Engineer: The target is VapC, a bacterial ribonuclease. Its site combines strands, neighbouring loops and part of a helical surface, and the binder is an antibody Fv.

Target sequence: MAAPDGLLDTNILVYAFTTDPRCATAEKLLAKGCLVSVQGLNEFANVAHRKLGMSWSEIGDALTIIRTLCPRILPLDVETHAEAVAQAGRHGLSFYDALVIAAALRANCATLWSEDMQHGRIIDGRLRILNPFAVE

Starting design: VH: QVQLVQSGAEVKKPGASVKVSCKASGYTFTDDLIHWVRQAPGQGLEWMGYIYPETDVTKYNEKFKGKATMTSDTSASTAYMELSSLRSDDTAVYYCAREKKDLPALDYWGQGTTVTVSS VL: DIVMTQSPSTLSASVGDRVTITCKASQEIFNNLAWYQQKPGKAPKLLISDASTLRSGVPSRFSGSGSGTEFTLTISSLQPDDFATYFCQQVVEFPWTFGQGTKLEIK

Co-folded model of the target and the binder:
């Protein structure tokens, strides 16, 4: 099996469970079977509960859908944490952005899909951040 | 003001090697990537790979792995591409081109280096 | 590899015409597309990035549109200086790939 090219940030996951126009694009990315991280699933659960008002039963169903579409899930471990600290210091990133970037780098992803980070930026010559929602 | 100046045309025999240089000016060389693109006579553009001078990370189109070697010299603000074991079908114009690290596109190109491989 | 297919391969038009060149991707590339102009004997020149963003110094008669798998480059009022070959390029994943080119001939 070829290595996957992309990791999905939390905001992509969130849009897939809303009525926002960006839902269709987010669903295309989930359907490609991109990677997700445990950190991204954690943030999804928090946002879905606090911002979208979803019940824990609804969140559980949504997480099951996400894991079914994107079965390759990256752990949050000490090695990823250490890489995140280095990335935050090197690039002046928020720590939670650095965690997602670290997970993607450790998984040898070519792409990180995110609305909230700088579109087009390449990290260390290895990881490109792309915003799939750039308005036309 | 951004400028990429490539080394001159080369005529080589099959089996030889050639090293094309690409000297950058008008920007901080280590900030951005240098890609290499070839164009065979009368044909379209074909991406070969890149180097990121800040870290020396390279990425090759699988087609050119083993054929092309991309390096850089940050003190000279120069990228290099070496082609080995030349064959007649390596005859082409070879371009270097810059990608700003936050703009996935090739915004400035060198003038091209013609490599001719003939027996 | 993502295949980029341009149409038409050759286009003849008169000065002042509105010209449209189409680029199709073999799979979803979102907005990750660039357009280049190449004149005979010269290096390509970047016209448009991110499918629709016009680069500094490029005349406003050039525009790009599209997303997903189908994209267009439009020249609203063709000028003599626009005689060239035009390439699209996907930049969503490596290897980066170009369309085969569209030669625009001015009559």
């Amino acid at each position: 099996m070829a290595a996957p090219d992309g990791l999905l940030d939390t905001n992509i996951l969130v849009y897939a469970f809303t009525t926002d126009p960006r839902c269709a694009t987010a669903e295309k990315l989930l359907a490609k079977g991109c990677l997700v991280s445990v950190q991204g699933l954690n943030e999804f659960a928090n946002v879905a509960h606090r911002k979208l008002g979803m019940s824990w039963s609804e969140i559980g169903d949504a997480l099951t859908i996400i894991r079914t579409l994107c079965p390759r899930i990256l752990p949050l471990d000490v090695e990823t944490h250490a890489e995140a600290v280095a990335q935050a210091g090197r690039h002046g990133l928020s720590f939670y952005d650095a965690l997602v970037i670290a997970a993607a780098l450790r998984a040898n992803c070519a792409t990180l899909w995110s609305e909230d980070m700088q579109h087009g930026r390449i990290i260390d010559g290895r990881l490109r951040i792309l915003n799939p929602f750039a308005v036309e | 003001q951004v400028q990429l100046v490539q080394s001159g045309a080369e005529v080589k025999k099959p089996g030889a090697s050639v090293k094309v240089s690409c000297k950058a000016s008008g920007y901080t060389f280590t900030d951005d990537l240098i890609h290499w693109v070839r164009q065979a006579p009368g044909q379209g553009l074909e991406w070969m790979g890149y180097i990121y001078p800040e870290t020396d990370v390279t990425k090759y189109n699988e087609k050119f792995k083993g054929k092309a070697t991309m390096t850089s010299d940050t003190s000279a603000s120069t990228a290099y591409m070496e082609l080995s074991s030349l064959r007649s079908d390596d005859t082409a114009v070879y371009y270097c081109a810059r990608e700003k690290k936050d703009l996935p596109a090739l915004d400035y190109w060198g003038q091209g280096t013609t490599v001719t491989v003939s027996s | 590899d993502i295949v980029m297919t341009q149409s038409p391969s050759t286009l003849s038009a008169s000065v002042g015409d509105r010209v449209t060149i189409t680029c199709k991707a073999s799979q979803e590339i979102f907005n990750n597309l660039a357009w280049y102009q190449q004149k005979p004997g010269k290096a390509p020149k970047l016209l448009i990035s991110d499918a629709s963003t016009l680069r500094s110094g490029v005349p406003s008669r050039f525009s790009g549109s599209g997303s997903g798998t189908e994209f267009t480059l439009t020249i609203s009022s063709l000028q003599p200086d626009d005689f060239a070959t035009y390439f699209c390029q996907q930049v969503v994943e490596f290897p980066w790939t170009f369309g085969q080119g569209t030669k625009l001939e001015i009559k």

How should I read the comparisons?

Analyst: Every structure and shift in binding here is computed rather than measured. Each candidate is compared with the template, the best design so far. Numbering is sequential along each chain, and antibody residues are marked heavy or light.

Engineer: Take D to G at heavy position 102, in CDR-H3. The aspartate hydrogen-bonds to target Q118 and rests against R121.

Analyst: Predicted affinity is lower, and no reliable pose emerges. Losing those contacts, or loosening the loop with glycine, may be costly in this template.

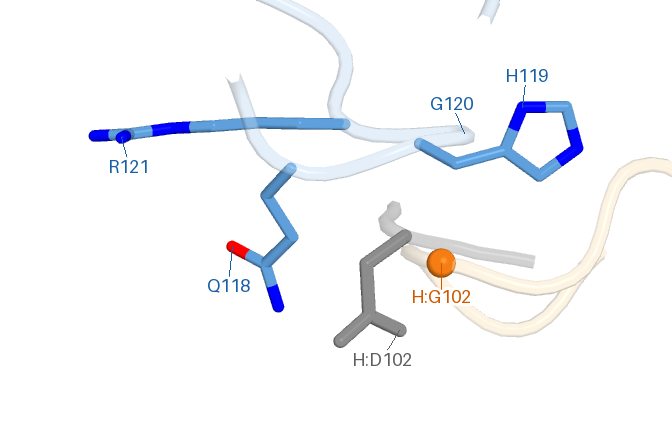
D to G at heavy position 102, with the old side chain gray, the new residue orange, and target Q118, H119, G120 and R121 blue. Each close-up shows one of several predicted models, with close polar atoms joined by dashes; the text counts only contacts that most of the models share.

Engineer: What about F to S at light position 30 with E to S at light position 93? The CDR-L1 phenylalanine lies against target T25, L29, W113 and P132; the CDR-L3 glutamate has no steady partner.

Analyst: The pair is far inferior by the score, and its placement is uncertain. Serine probably cannot cover that largely hydrophobic patch, though the two changes' effects cannot be separated.

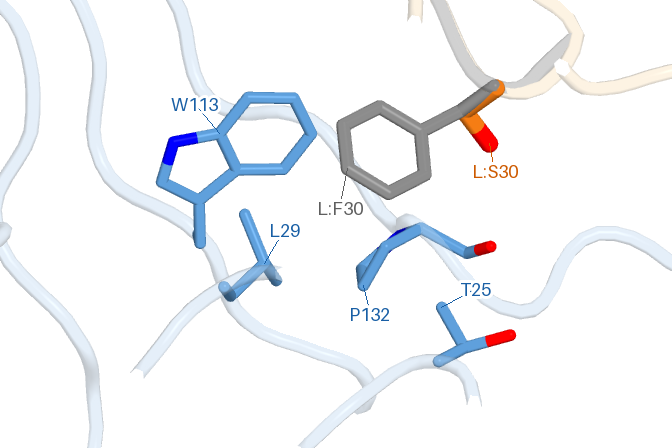
F to S at light position 30, overlaid on the template's pose beside target T25, L29, W113 and P132.

Engineer: In CDR-H3, proline sits against target G120 and R128. How does P to S at heavy position 104 fare?

Analyst: The modelled interaction gets much weaker, with no dependable pose. Proline's ring likely supplies both compact packing and backbone restraint.

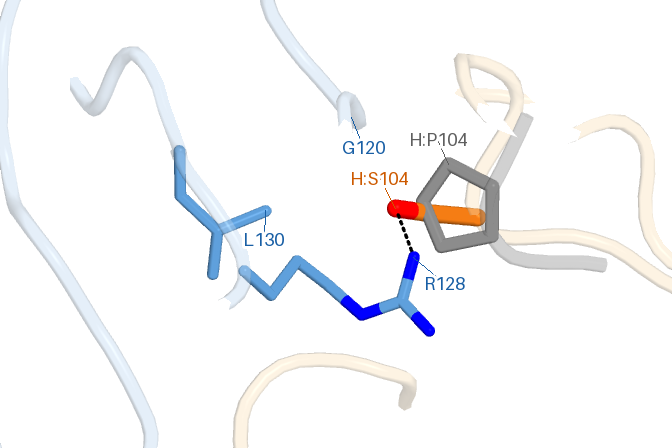
P to S at heavy position 104, near target G120, R128 and L130.

Engineer: Consider Y to R at heavy position 50 with E to Q at light position 28. The CDR-H2 tyrosine hydrogen-bonds to target G125's backbone, and the CDR-L1 glutamate forms a salt bridge with target K28.

Analyst: This candidate underperforms badly in silico and cannot be placed confidently. Arginine brings positive charge near target R126 and R128, while glutamine gives up a charge pair. Either could hurt.

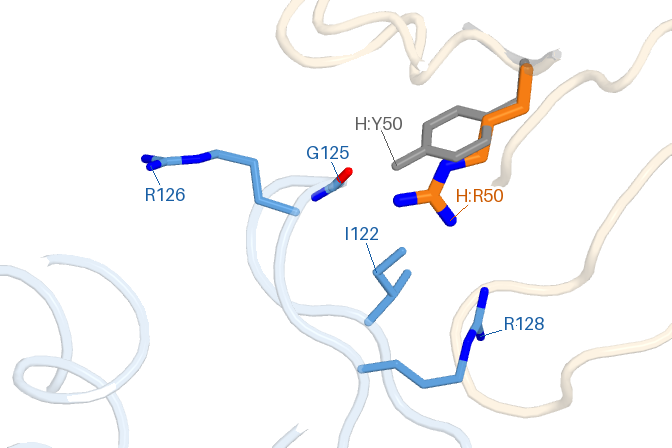
Y to R at heavy position 50, overlaid on the template's pose beside target I122, G125, R126 and R128.

Engineer: And Y to N at heavy position 50 alone, replacing that same partner of target G125?

Analyst: Predicted affinity is far lower, and the pose is unresolved. Asparagine can hydrogen-bond, but is probably too short to reach where tyrosine's hydroxyl does.

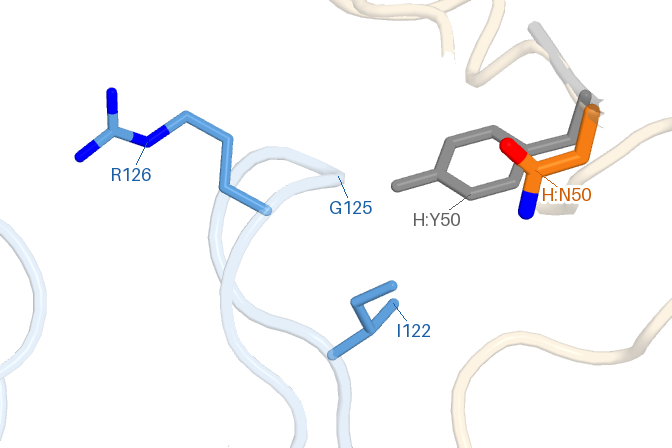
Y to N at heavy position 50, near target I122, G125 and R126.

Engineer: What does P to Q at heavy position 104 do, where proline meets target G120 and R128?

Analyst: It is far inferior by the score, leaving no trustworthy contacts. With both a small and a longer polar residue faring poorly, proline's shape and rigidity seem important.

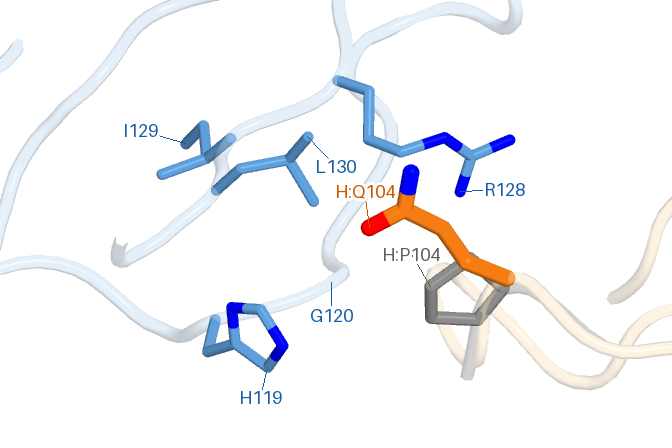
P to Q at heavy position 104, overlaid on the template's pose beside target H119, G120, R128 and L130.

Engineer: Take W to Y at light position 96, in CDR-L3. The tryptophan only grazes target R128.

Analyst: The modelled interaction gets weaker, and the pose is uncertain. So slight a contact hardly explains this; the larger ring may support neighbouring antibody loops.

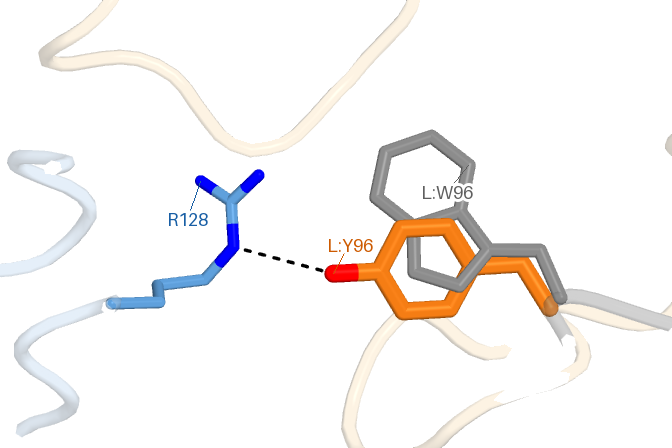
W to Y at light position 96, near target R128.

Engineer: In the same loop, valine leans on target W113. What about V to P at light position 92?

Analyst: That underperforms by a wide margin in silico, without a settled pose. Proline removes a backbone NH and restricts geometry, which could distort this loop.

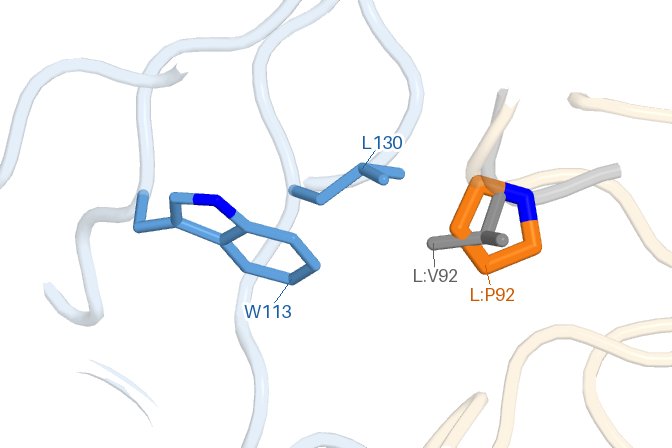
V to P at light position 92, near target W113 and L130.

Engineer: How about N to S at light position 31? This CDR-L1 asparagine brushes target H119, N131 and A134.

Analyst: Predicted affinity is higher, and this candidate replaces the start as the template. Serine rests against target V135, so a smaller side chain may fit more easily beside the target's C-terminal stretch.

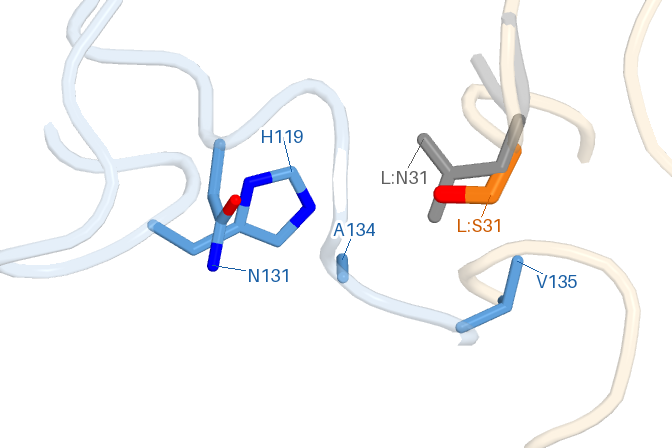
N to S at light position 31, near target H119, N131, A134 and V135.

Engineer: On this template, heavy D102 lies against target R121. What does D to G at heavy position 102 do here?

Analyst: The modelled interaction gets much weaker, with no reliable placement. Lost packing or added flexibility may again go uncompensated.

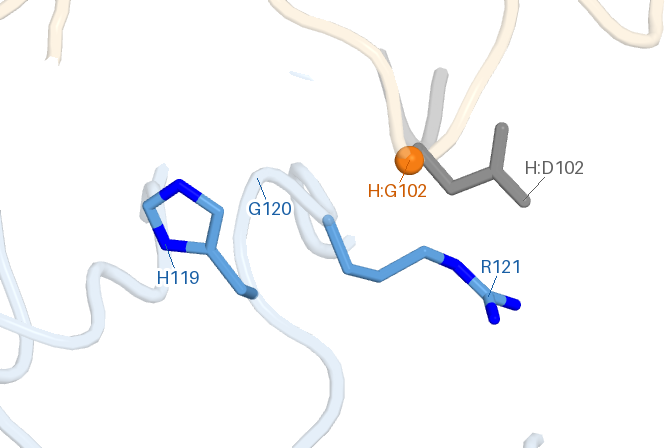
D to G at heavy position 102, overlaid on the template's pose beside target H119, G120 and R121.

Engineer: Consider Y to D at heavy position 50 with S to D at light position 31, replacing the partners of target G125 and V135, respectively.

Analyst: By the score it is far inferior, and its contacts are uncertain. Losing tyrosine could suffice, judging from asparagine there, but negative charge at light position 31, near target E136, might contribute.

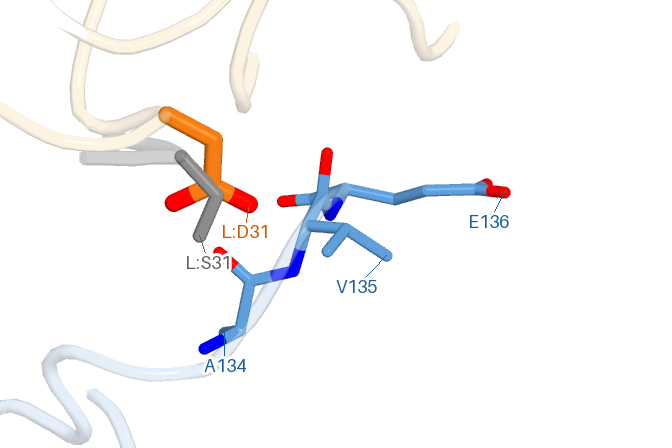
S to D at light position 31, near target A134, V135 and E136.

Engineer: What about T to R at heavy position 55? The CDR-H2 threonine just reaches target D124.

Analyst: It outperforms the template in silico and is carried forward. Arginine lies against target D124 and forms a salt bridge with it, apparently outweighing any repulsion from nearby target R90.

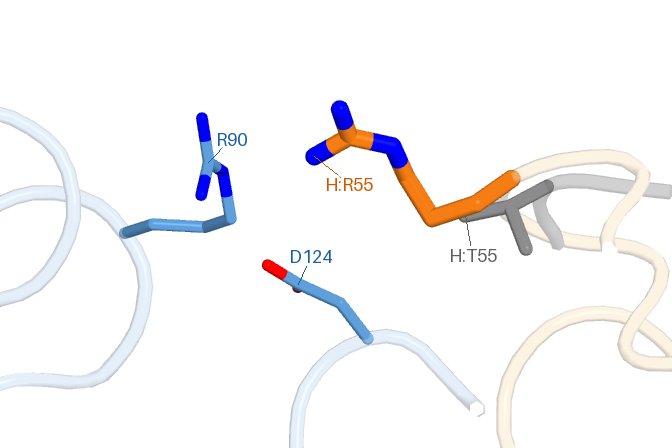
T to R at heavy position 55, near target R90 and D124.

Engineer: Take D to G at heavy position 102 with N to V at light position 32, in CDR-L1. Here the aspartate hydrogen-bonds to target Q118, and the asparagine contacts target L130.

Analyst: The pair is superior by the score and becomes the template. Valine keeps the target L130 contact, and glycine makes a backbone-to-backbone hydrogen bond with target G120. CDR-H3 contacts shift: heavy E99 and K101 now press against target I122, though heavy K101 loses its backbone bond there, and heavy P104 trades target G120 for H119.

Valine plausibly suits the leucine better, and glycine may let the loop resettle. Neither change appears alone on this template, so neither gets the credit, especially as glycine alone hurts earlier ones.

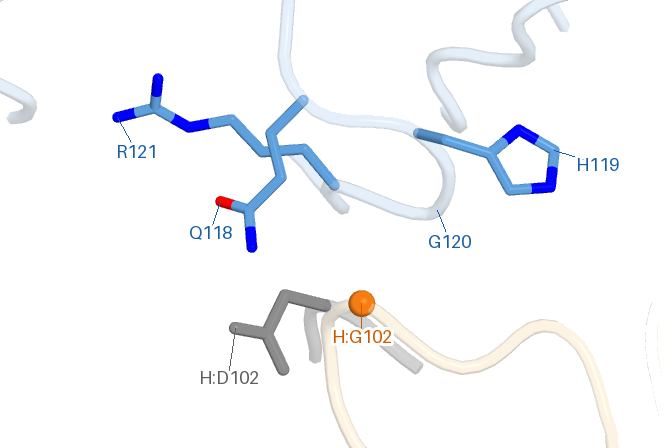
D to G at heavy position 102, near target Q118, H119, G120 and R121.

Engineer: And G to N at heavy position 102, where glycine bonds to target G120's backbone?

Analyst: Predicted affinity is about the same, so the template keeps glycine. The backbone bond persists, although heavy K101 loses its packing against target I122. That bond apparently does not require glycine.

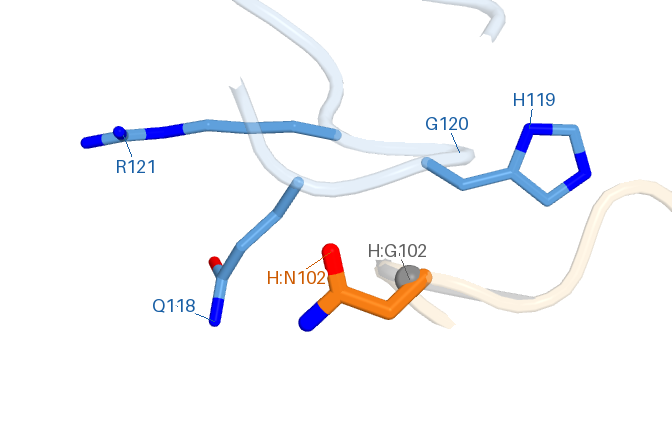
G to N at heavy position 102, near target Q118, H119, G120 and R121.

Engineer: How does V to L at light position 92 fare, where valine meets target W113?

Analyst: The modelled interaction gets weaker. Leucine still touches target W113, but light F30 loses target P132 and gains K28. The extra bulk may nudge the phenylalanine out of position.

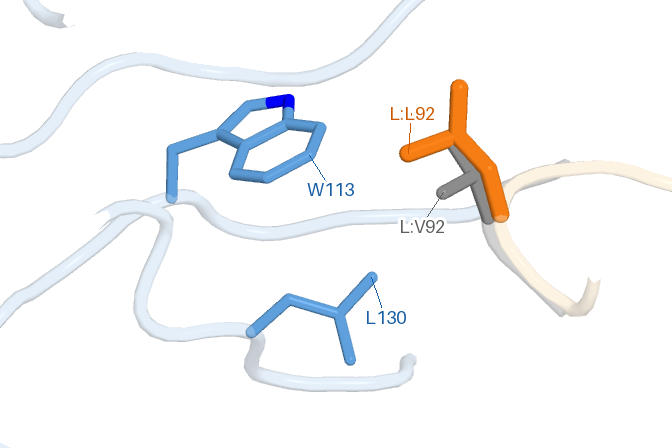
V to L at light position 92, near target W113 and L130.

Engineer: Which design comes out best overall?

Analyst: The one with N to S at light position 31, N to V at light position 32, T to R at heavy position 55 and D to G at heavy position 102. It is far superior to the start by the score, with a confidently predicted interface.

Its sequence: VH: QVQLVQSGAEVKKPGASVKVSCKASGYTFTDDLIHWVRQAPGQGLEWMGYIYPERDVTKYNEKFKGKATMTSDTSASTAYMELSSLRSDDTAVYYCAREKKGLPALDYWGQGTTVTVSS VL: DIVMTQSPSTLSASVGDRVTITCKASQEIFSVLAWYQQKPGKAPKLLISDASTLRSGVPSRFSGSGSGTEFTLTISSLQPDDFATYFCQQVVEFPWTFGQGTKLEIK

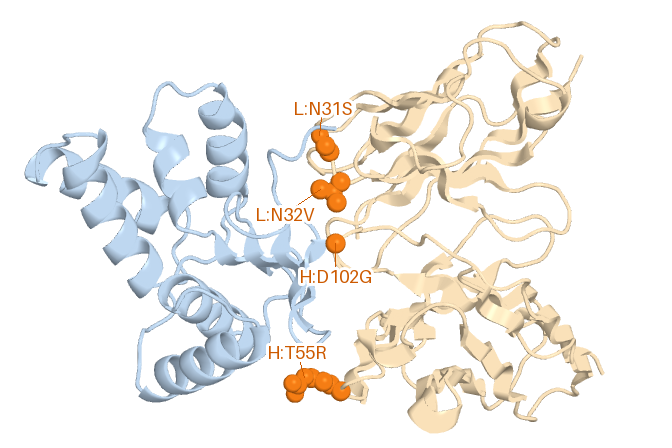
The whole final complex, with the target pale blue, the binder pale orange and side chains that differ from the start as orange spheres.

Engineer: So what does this target want from a binder?

Analyst: On the light chain, the predictions favor hydrophobic cover: aromatic F30 over target L29, W113 and P132, and compact V92 against target W113. Small light S31 suits target V135, while light V32 against target L130 has support only alongside heavy G102.

On the heavy chain, they favor Y50 reaching target G125's backbone, positive R55 beside target D124, and rigid P104. In the final setting, heavy position 102 accepts glycine or asparagine. The best design also keeps salt bridges from heavy E99 to target R128 and light E28 to target K28, with light W96 against target R128.

The predictions argue against short polar residues at heavy position 50, polar replacements for heavy P104, proline or leucine at light position 92, and tyrosine at light position 96. They also caution against judging heavy G102 apart from the changes that accompany it.